Designing a minibinder for a Clostridium Se/S carrier protein-like domain

The target is a putative Se/S carrier protein-like domain-containing protein from Clostridium.

Target sequence: MKKSSGEYLMVFPCYSKAMLIYNKLMEKGCKVNFISTPCEITLGCSYSIRFNEENFEIVKSELKINNIKAKSVYKIVLQDNKEAYQLIKG

Starting binder sequence: GPPLPPPSAEDIRELAALFAAELPLSPEERRALEEILNEPDLSELRRRVNRGMGGIRRRPGESSQEFLRRLFDEFLRQIERARQ

The predicted pose of the binder on its target:
Amino acid sequence: MKKSSGEYLMVFPCYSKAMLIYNKLMEKGCKVNFISTPCEITLGCSYSIRFNEENFEIVKSELKINNIKAKSVYKIVLQDNKEAYQLIKG
Amino acid sequence: GPPLPPPSAEDIRELAALFAAELPLSPEERRALEEILNEPDLSELRRRVNRGMGGIRRRPGESSQEFLRRLFDEFLRQIERARQ
């Protein structure tokens, strides 16, 4: 049985767009991590932001304001005490 | 975790435009960015930017502009090294 970690991951193909969103979110006090996309997702050369579900609407709003779309969105779940990724959009 | 992939050539150009839009730049700094926007081959710069900038993250208490300035200073340093 998968258990929600309460976190999400959004994937971006463009470094510049991911970095812009990361900076804007951190300025608003949203705790986000900017990382390489996990290998389990197998999206090749891509970038991700990871954040808690409490910030989901703020992240979504910031993307809209800056006319940036995530390539895909995943919910982070725990499966057998390991992180796994559930595709939500993309 | 795995290292960040190198930014694309378009990413490099978009970063230059971002810095020019968000930071007060000196004439020398503005000229350096303009040269990047006209550069036909960014392969070395792409690799060096990844090495220099890939680990840079906002610090506790750092403002958006302070972060962009730190990132820009590293970007400029990598431009300088790539043109040697």
């Amino acid at each position: 049985m998968k258990k929600s970690s309460g976190e999400y991951l959004m994937v971006f193909p463009c470094y510049s767009k991911a970095m812009l969103i990361y900076n804007k979110l951190m300025e608003k006090g949203c705790k986000v991590n900017f990382i390489s996309t996990p290998c389990e997702i197998t999206l090749g050369c891509s970038y991700s932001i990871r954040f808690n579900e409490e910030n989901f609407e703020i992240v979504k709003s910031e993307l809209k304001i800056n006319n940036i779309k995530a390539k895909s969105v995943y919910k982070i779940v725990l499966q057998d005490n390991k992180e796994a990724y559930q595709l939500i959009k993309g | 975790g795995p290292p960040l992939p190198p930014p694309s050539a378009e990413d490099i150009r978009e970063l230059a435009a971002l810095f020019a839009a968000e930071l007060p730049l000196s004439p020398e700094e503005r000229r350096a960015l303009e040269e990047i926007l006209n550069e036909p081959d960014l392969s070395e710069l792409r690799r060096r930017v990844n090495r220099g900038m890939g680990g840079i993250r906002r610090r506790p208490g750092e403002s958006s502009q302070e972060f962009l300035r730190r990132l820009f200073d590293e970007f400029l340093r990598q431009i300088e090294r790539a043109r040697q």

All structures and binding outcomes here are computed predictions, not measurements.

Trial 1. One would expect the L4S/F67I/L71F variant to bind far more weakly than the starting design, which is the current lead. Binder L4, in the N-terminal loop, lies against the target's strand residues F34, I35, S36 and Y47. In the binder's fourth helix, F67 rests on target M19, Y22 and N23, and L71 on M19. The variant has no reliable docking position. Changing three hydrophobic side chains may spoil the fit in both regions, but their effects cannot be separated.

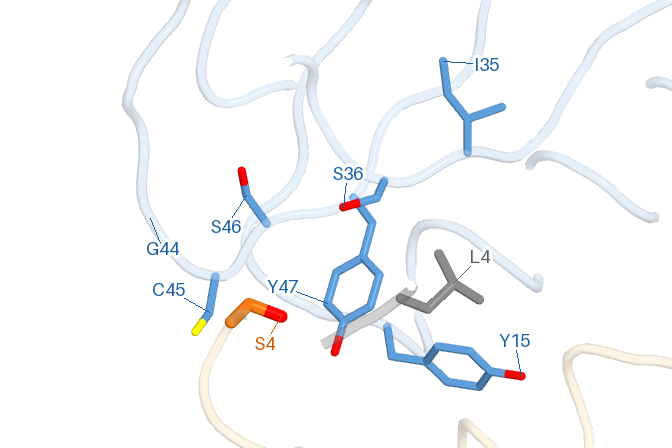
L4S, with the variant laid onto the earlier pose near target I35, S36 and Y47; the old side chain is gray, the new one orange and the target's residues blue. Dashes in these pictures mark polar contacts in a single prediction; the text goes by what most predictions agree on, which may be fewer bonds.

Trial 2. L4Y/D11R/L15I is predicted to impair binding severely. Besides L4, this alters two residues in the binder's first helix: D11, which hydrogen bonds to the target's Y15 and S16 backbone and to the S16 side chain, and L15, which leans on target Y15 and S16. Arginine is longer than aspartate, opposite in charge and unable to accept those bonds. That may contribute, although the other substitutions could matter too, and no clear complex emerges.

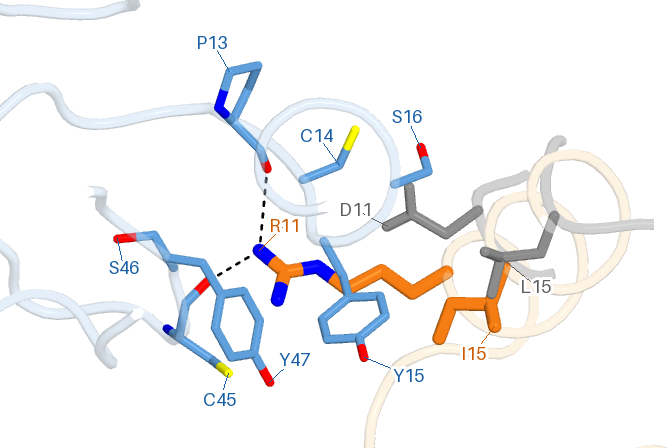
D11R and L15I beside target C14, Y15 and S16.

Trial 3. By the model's reckoning, F67Y is a weaker binder than the current lead. The substitution adds a hydroxyl to the ring that meets target M19, Y22 and N23. Such a group needs room and either water or a bonding partner, which it may lack in this design. With the variant's placement uncertain, the contacts cannot confirm that explanation.

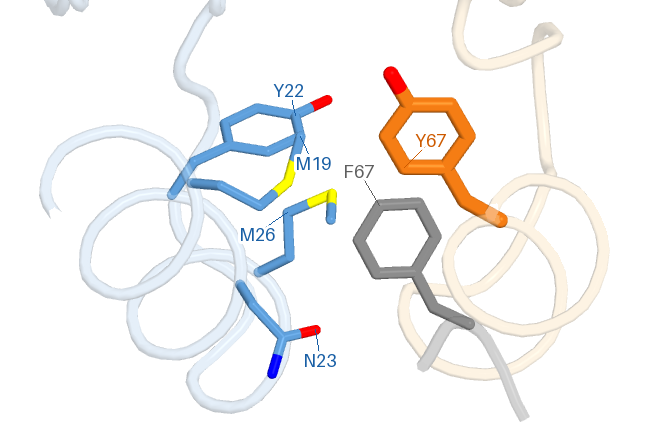
F67Y near target M19, Y22, N23 and M26.

Trial 4. For E14Q/R58H/F67S, the predicted outcome is a large loss of affinity. Binder E14, in the first helix, hydrogen bonds to target S16 and forms a salt bridge with target K17. Binder R58, in the loop before the fourth helix, hydrogen bonds to target Y22 and N23 and lies along M26 and E27. The variant removes the charge at 14, shortens residue 58 and deletes the ring at 67. Any of these could explain why it finds no dependable pose.

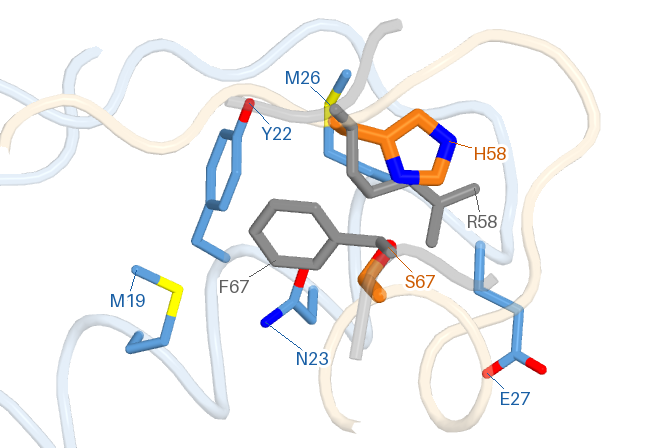
R58H and F67S facing target Y22, N23, M26 and E27.

Trial 5. L71Q is computed to bind far more loosely than the current lead, and the model cannot place it with confidence. Binder L71 makes a hydrophobic contact with target M19. Glutamine is of similar size but ends in a polar amide, so this single substitution suggests that the position needs a nonpolar side chain against the methionine.

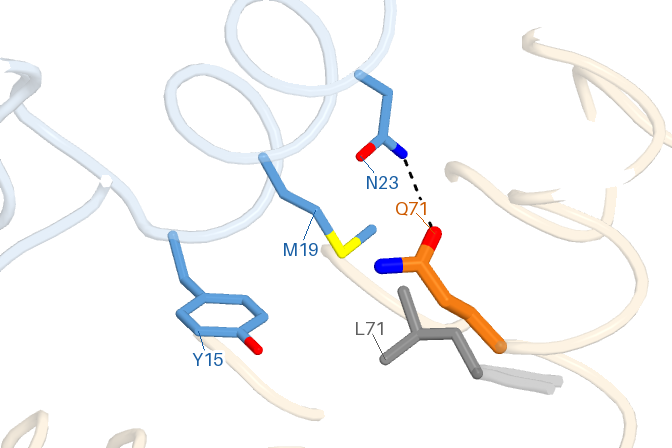
L71Q with target Y15, M19 and N23.

Trial 6. L68Q would be expected to bind much less tightly than the current lead. Binder L68, in the fourth helix, only grazes target N23, yet the variant has no settled pose. So small a contact does not explain the result. The leucine may instead support the binder's own fold, holding its neighbours in position.

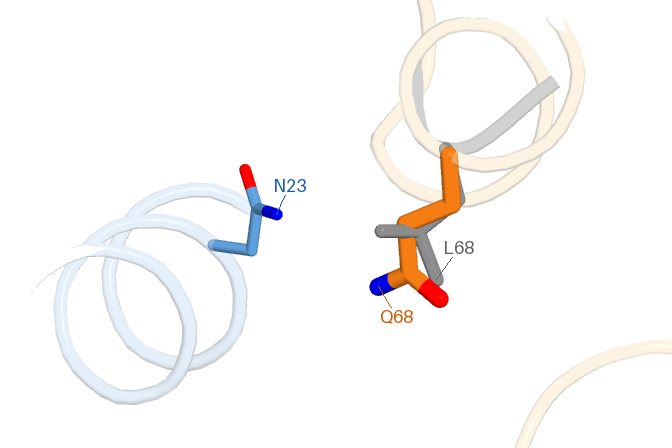
L68Q near target N23.

Trial 7. R58Q brings a steep drop in predicted affinity, with no trustworthy model of the complex. Glutamine can still form hydrogen bonds, but it is shorter than arginine and uncharged. It may be unable both to reach target N23 and to cover M26 and E27, as binder R58 does. Hydrogen bonding ability alone appears insufficient here.

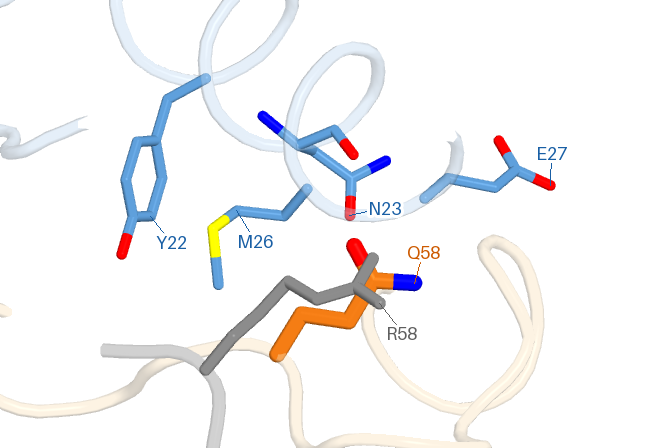
R58Q beside target Y22, N23, M26 and E27.

Trial 8. The model rates P7M/D11E/S64N a far weaker binder than the current lead. Binder P7, in the N-terminal loop, touches target Y15, while S64, in the fourth helix, hydrogen bonds to target N23 and contacts E27. The substitutions at 11 and 64 stay polar but are larger, which could misalign short hydrogen bonds. No convincing pose is available to show which change matters.

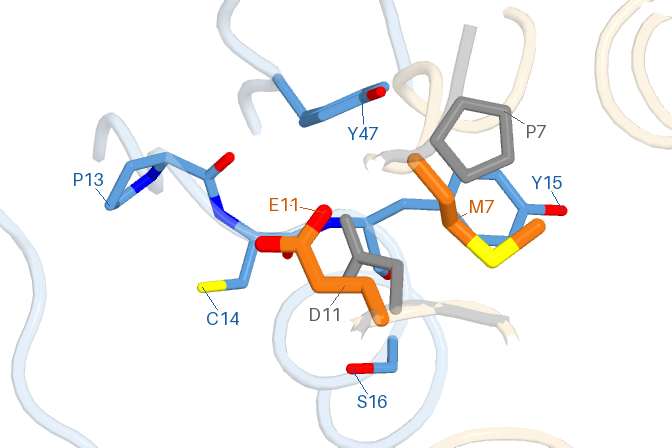
D11E and P7M, with the variant laid onto the earlier pose near target Y15, S16 and Y47.

Trial 9. For P7M alone, the prediction is a gain of affinity. Binder M7 contacts target Y15 as the proline did, but the pose shifts. Binder P5 gains a backbone hydrogen bond to target Y15 and a contact with F34, while binder L4 leaves target I35, S36 and Y47 and meets M19. Methionine's flexible side chain suits an aromatic face, and removing proline may let the loop settle differently. The predicted loss in trial 8 therefore seems to involve D11E, S64N or both. The P7M variant becomes the current lead.

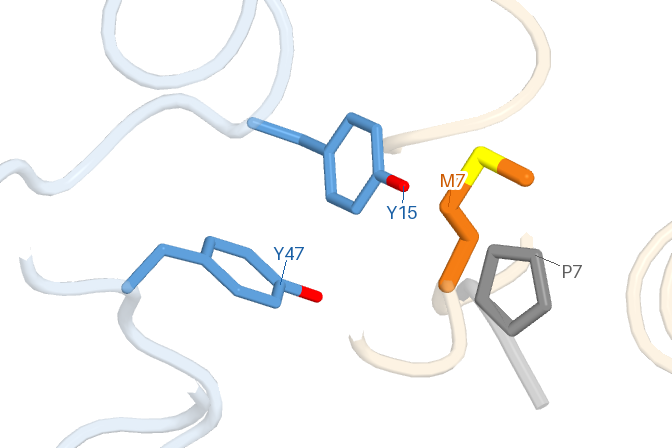
P7M near target Y15 and Y47, with the old binder laid onto the new pose.

Trial 10. D11E/E14A/L68V is modelled as a much looser binder than the current lead. In the shifted pose, binder D11 sits against target Y15 and Y47 and hydrogen bonds to Y47. Binder E14 touches target C14 and bonds to the Y15 backbone, while L68 still only brushes target N23. Alanine cannot make that side-chain bond, and glutamate at 11 may overreach its partner. The variant docks ambiguously, and no single cause can be assigned.

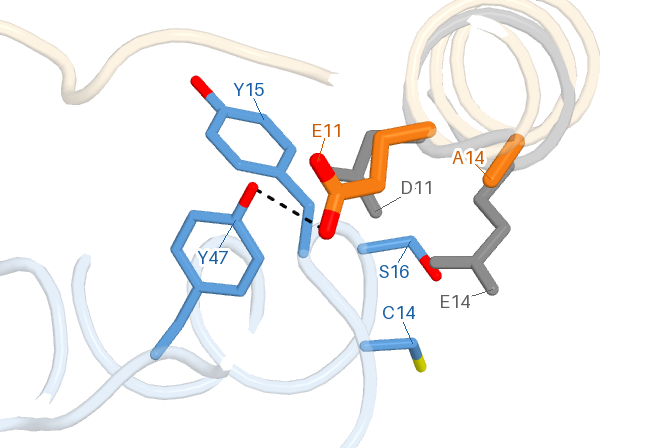
D11E and E14A beside target C14, Y15, S16 and Y47.

Trial 11. One would expect F67D to bind far more weakly than the current lead. Binder F67 now makes only light contact with target M19, Y22 and N23. Aspartate gains a hydrogen bond to N23, but binder S64 loses its bonds to that residue, picking up a contact with target K24, and binder L18 loses touch with target M19. A small charged group in place of a ring seems to disturb the surrounding fit more than its new bond can repay.

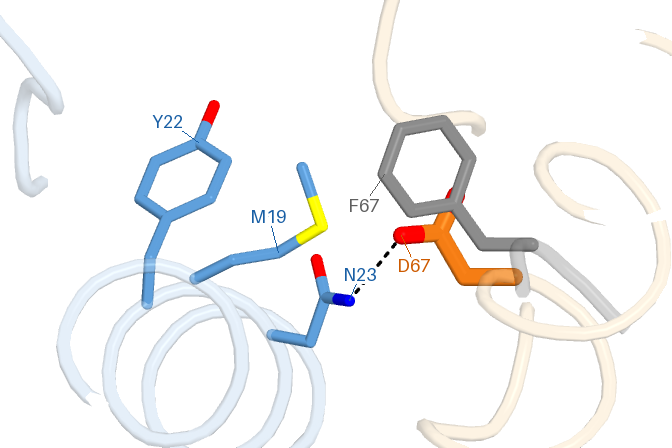
F67D facing target M19, Y22 and N23.

Trial 12. L4P is predicted to impair binding. Binder L4 contacts target M19 and F34, whereas proline lies on F34, I35 and Y47. Binder P2 and P3 gain backbone hydrogen bonds to target S36, but P5 loses its bond to target Y15 and its contacts with F34 and I35. The stiffer loop appears to trade a useful placement of P5 for less valuable contacts nearer the chain's end.

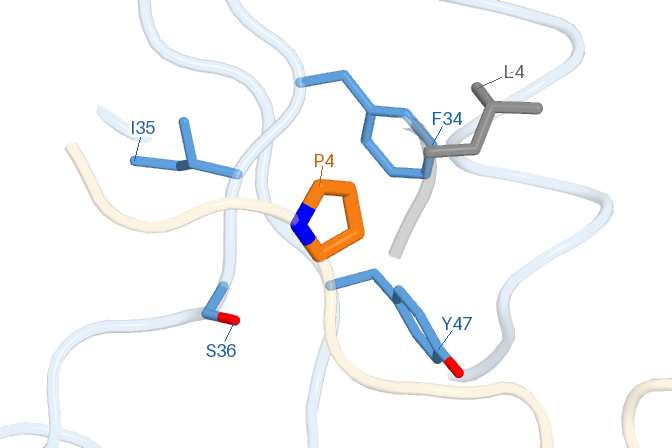
L4P near target F34, I35, S36 and Y47, with the old binder laid onto the new pose.

Trial 13. By the model's reckoning, M7F/L18D/S64R binds far less well than the current lead. Binder M7 rests on target Y15, and L18, in the first helix, covers target S16, M19 and L20. Binder S64 hydrogen bonds to target N23 and E27. A charge on the largely hydrophobic patch under L18 could be costly, as could extra bulk at 7 or 64. The variant's pose is unresolved, so these remain possibilities.

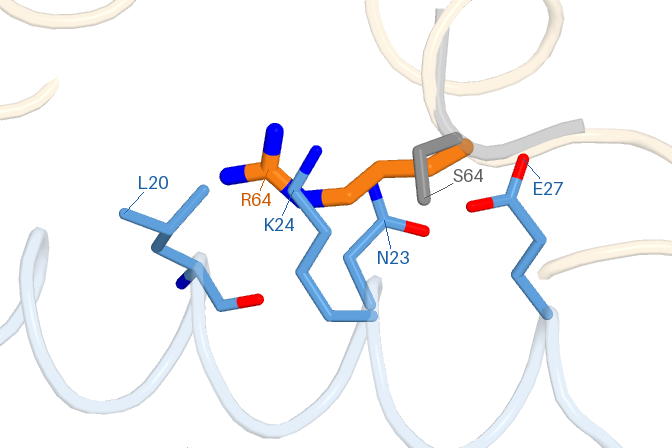
S64R, with the variant laid onto the earlier pose near target L20, N23, K24 and E27.

Trial 14. The predicted outcome for S64P is a large loss of affinity. Binder S64 uses both backbone and side chain to hydrogen bond with target N23 and E27. Proline, lacking a hydroxyl and a backbone NH, keeps a backbone bond to N23 but merely rests against E27. Binder R58 also loses its bond to N23. A new contact between binder E22 and target L20 apparently does not compensate for this weakened polar network.

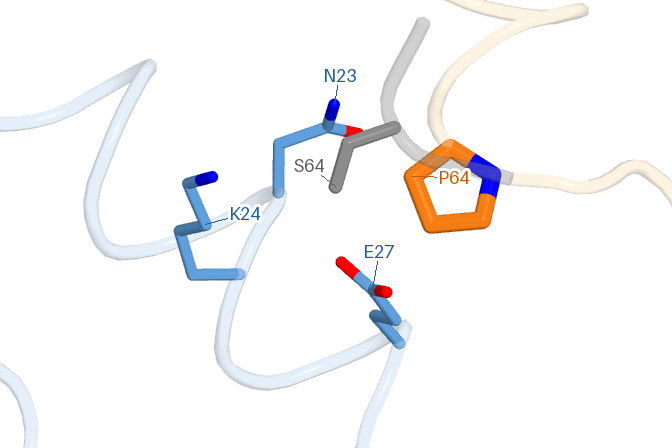
S64P beside target N23, K24 and E27.

Trial 15. L15V is predicted to bind more tightly than the current lead. Binder L15 has had no stable contact with the target in this pose, whereas valine nestles against target Y15 and M19. Binder P5 also gains packing on Y15, although L4 leaves M19. The shorter, branched side chain probably lets the first helix sit more snugly on this hydrophobic surface. L15V joins P7M in the current lead.

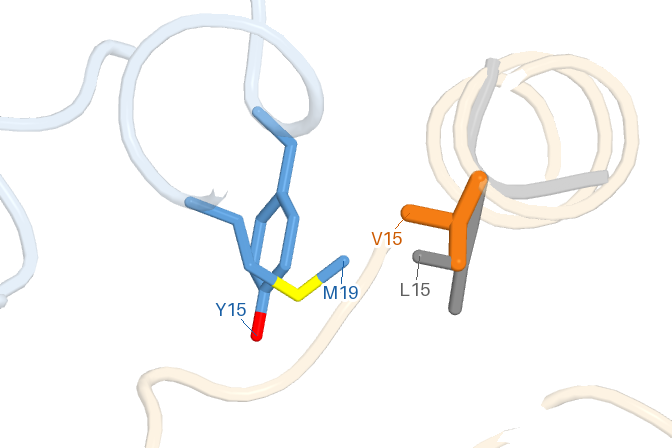
L15V with target Y15 and M19.

Trial 16. E44P/R58Y/F67Y would be expected to improve binding. Binder residue 44, in the third helix, has no lasting target contact before or after. Binder R58 contacts target Y22 and M26 and hydrogen bonds to N23; tyrosine instead lies on M26 and bonds to its backbone. Binder Y67 reaches target Y22 as well as N23, which F67 already touches. Binder L4 gains target Y22 and binder F19 gains target M19, while S64 loses a backbone bond to N23. F67Y alone was predicted to hurt in trial 3, so its effect may depend on the shifted pose or the accompanying changes. None can be credited individually, and all three enter the current lead.

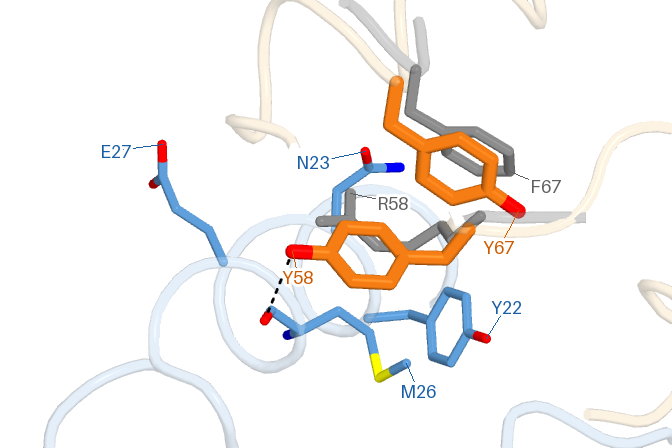
R58Y and F67Y facing target Y22, N23, M26 and E27.

Trial 17. M7F/E14T/L68F would be expected to bind far more weakly than the current lead. Threonine may be too short to keep binder E14's hydrogen bond to the target's Y15 backbone. Phenylalanine could crowd either position 7, against target Y15, or position 68, at the fringe of target M19 and N23. The model offers no firm pose to distinguish these causes.

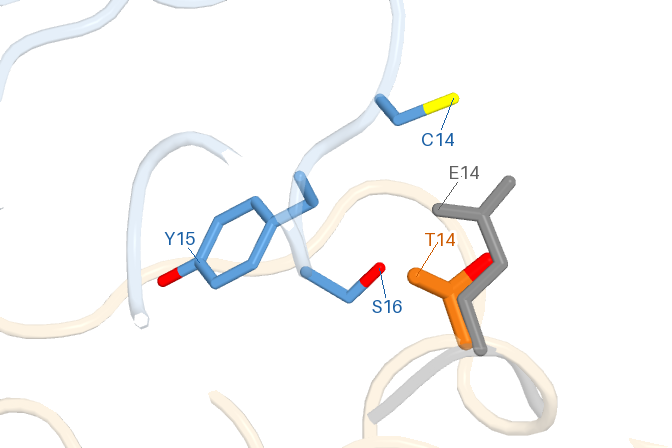
E14T, with the variant laid onto the earlier pose near target C14, Y15 and S16.

The best design overall is that of trial 16, carrying P7M/L15V/E44P/R58Y/F67Y. It has a confidently modelled interface and is predicted to bind far better than the starting design.

Final binder sequence: GPPLPPMSAEDIREVAALFAAELPLSPEERRALEEILNEPDLSPLRRRVNRGMGGIRYRPGESSQEYLRRLFDEFLRQIERARQ

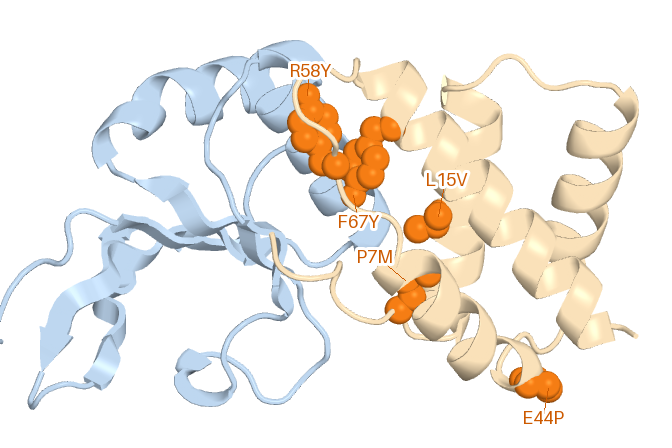
The final complex, with the target pale blue, the binder pale orange and the side chains that differ from the start as orange spheres.

The predictions favor a binder that covers target Y15 and M19 with well-fitted nonpolar side chains. Binder P5, M7 and V15 meet Y15, while V15, L18, F19 and L71 surround M19. Single substitutions support methionine over proline at 7, valine over leucine at 15 and leucine over glutamine at 71. In the N-terminal loop, the favored arrangement has L4 on target Y22 and F34, with P5 lying across the strands and bonding to Y15. Binder D11 and E14 add hydrogen bonds to target Y47 and the Y15 backbone, though neither is tested alone.

Farther along the target's helix, the predictions favor a large side chain at binder 58 that covers M26 and offers a hydrogen bond, serine at 64 beside N23 and E27, and an aromatic ring at 67 against Y22 and N23. The tyrosines at 58 and 67 are supported only together, and alongside E44P. The changes to avoid are proline at 4 or 64, aspartate at 67, and glutamine at 58, 68 or 71. A new hydrogen bond is predicted to be a poor bargain when it displaces the contacts around it.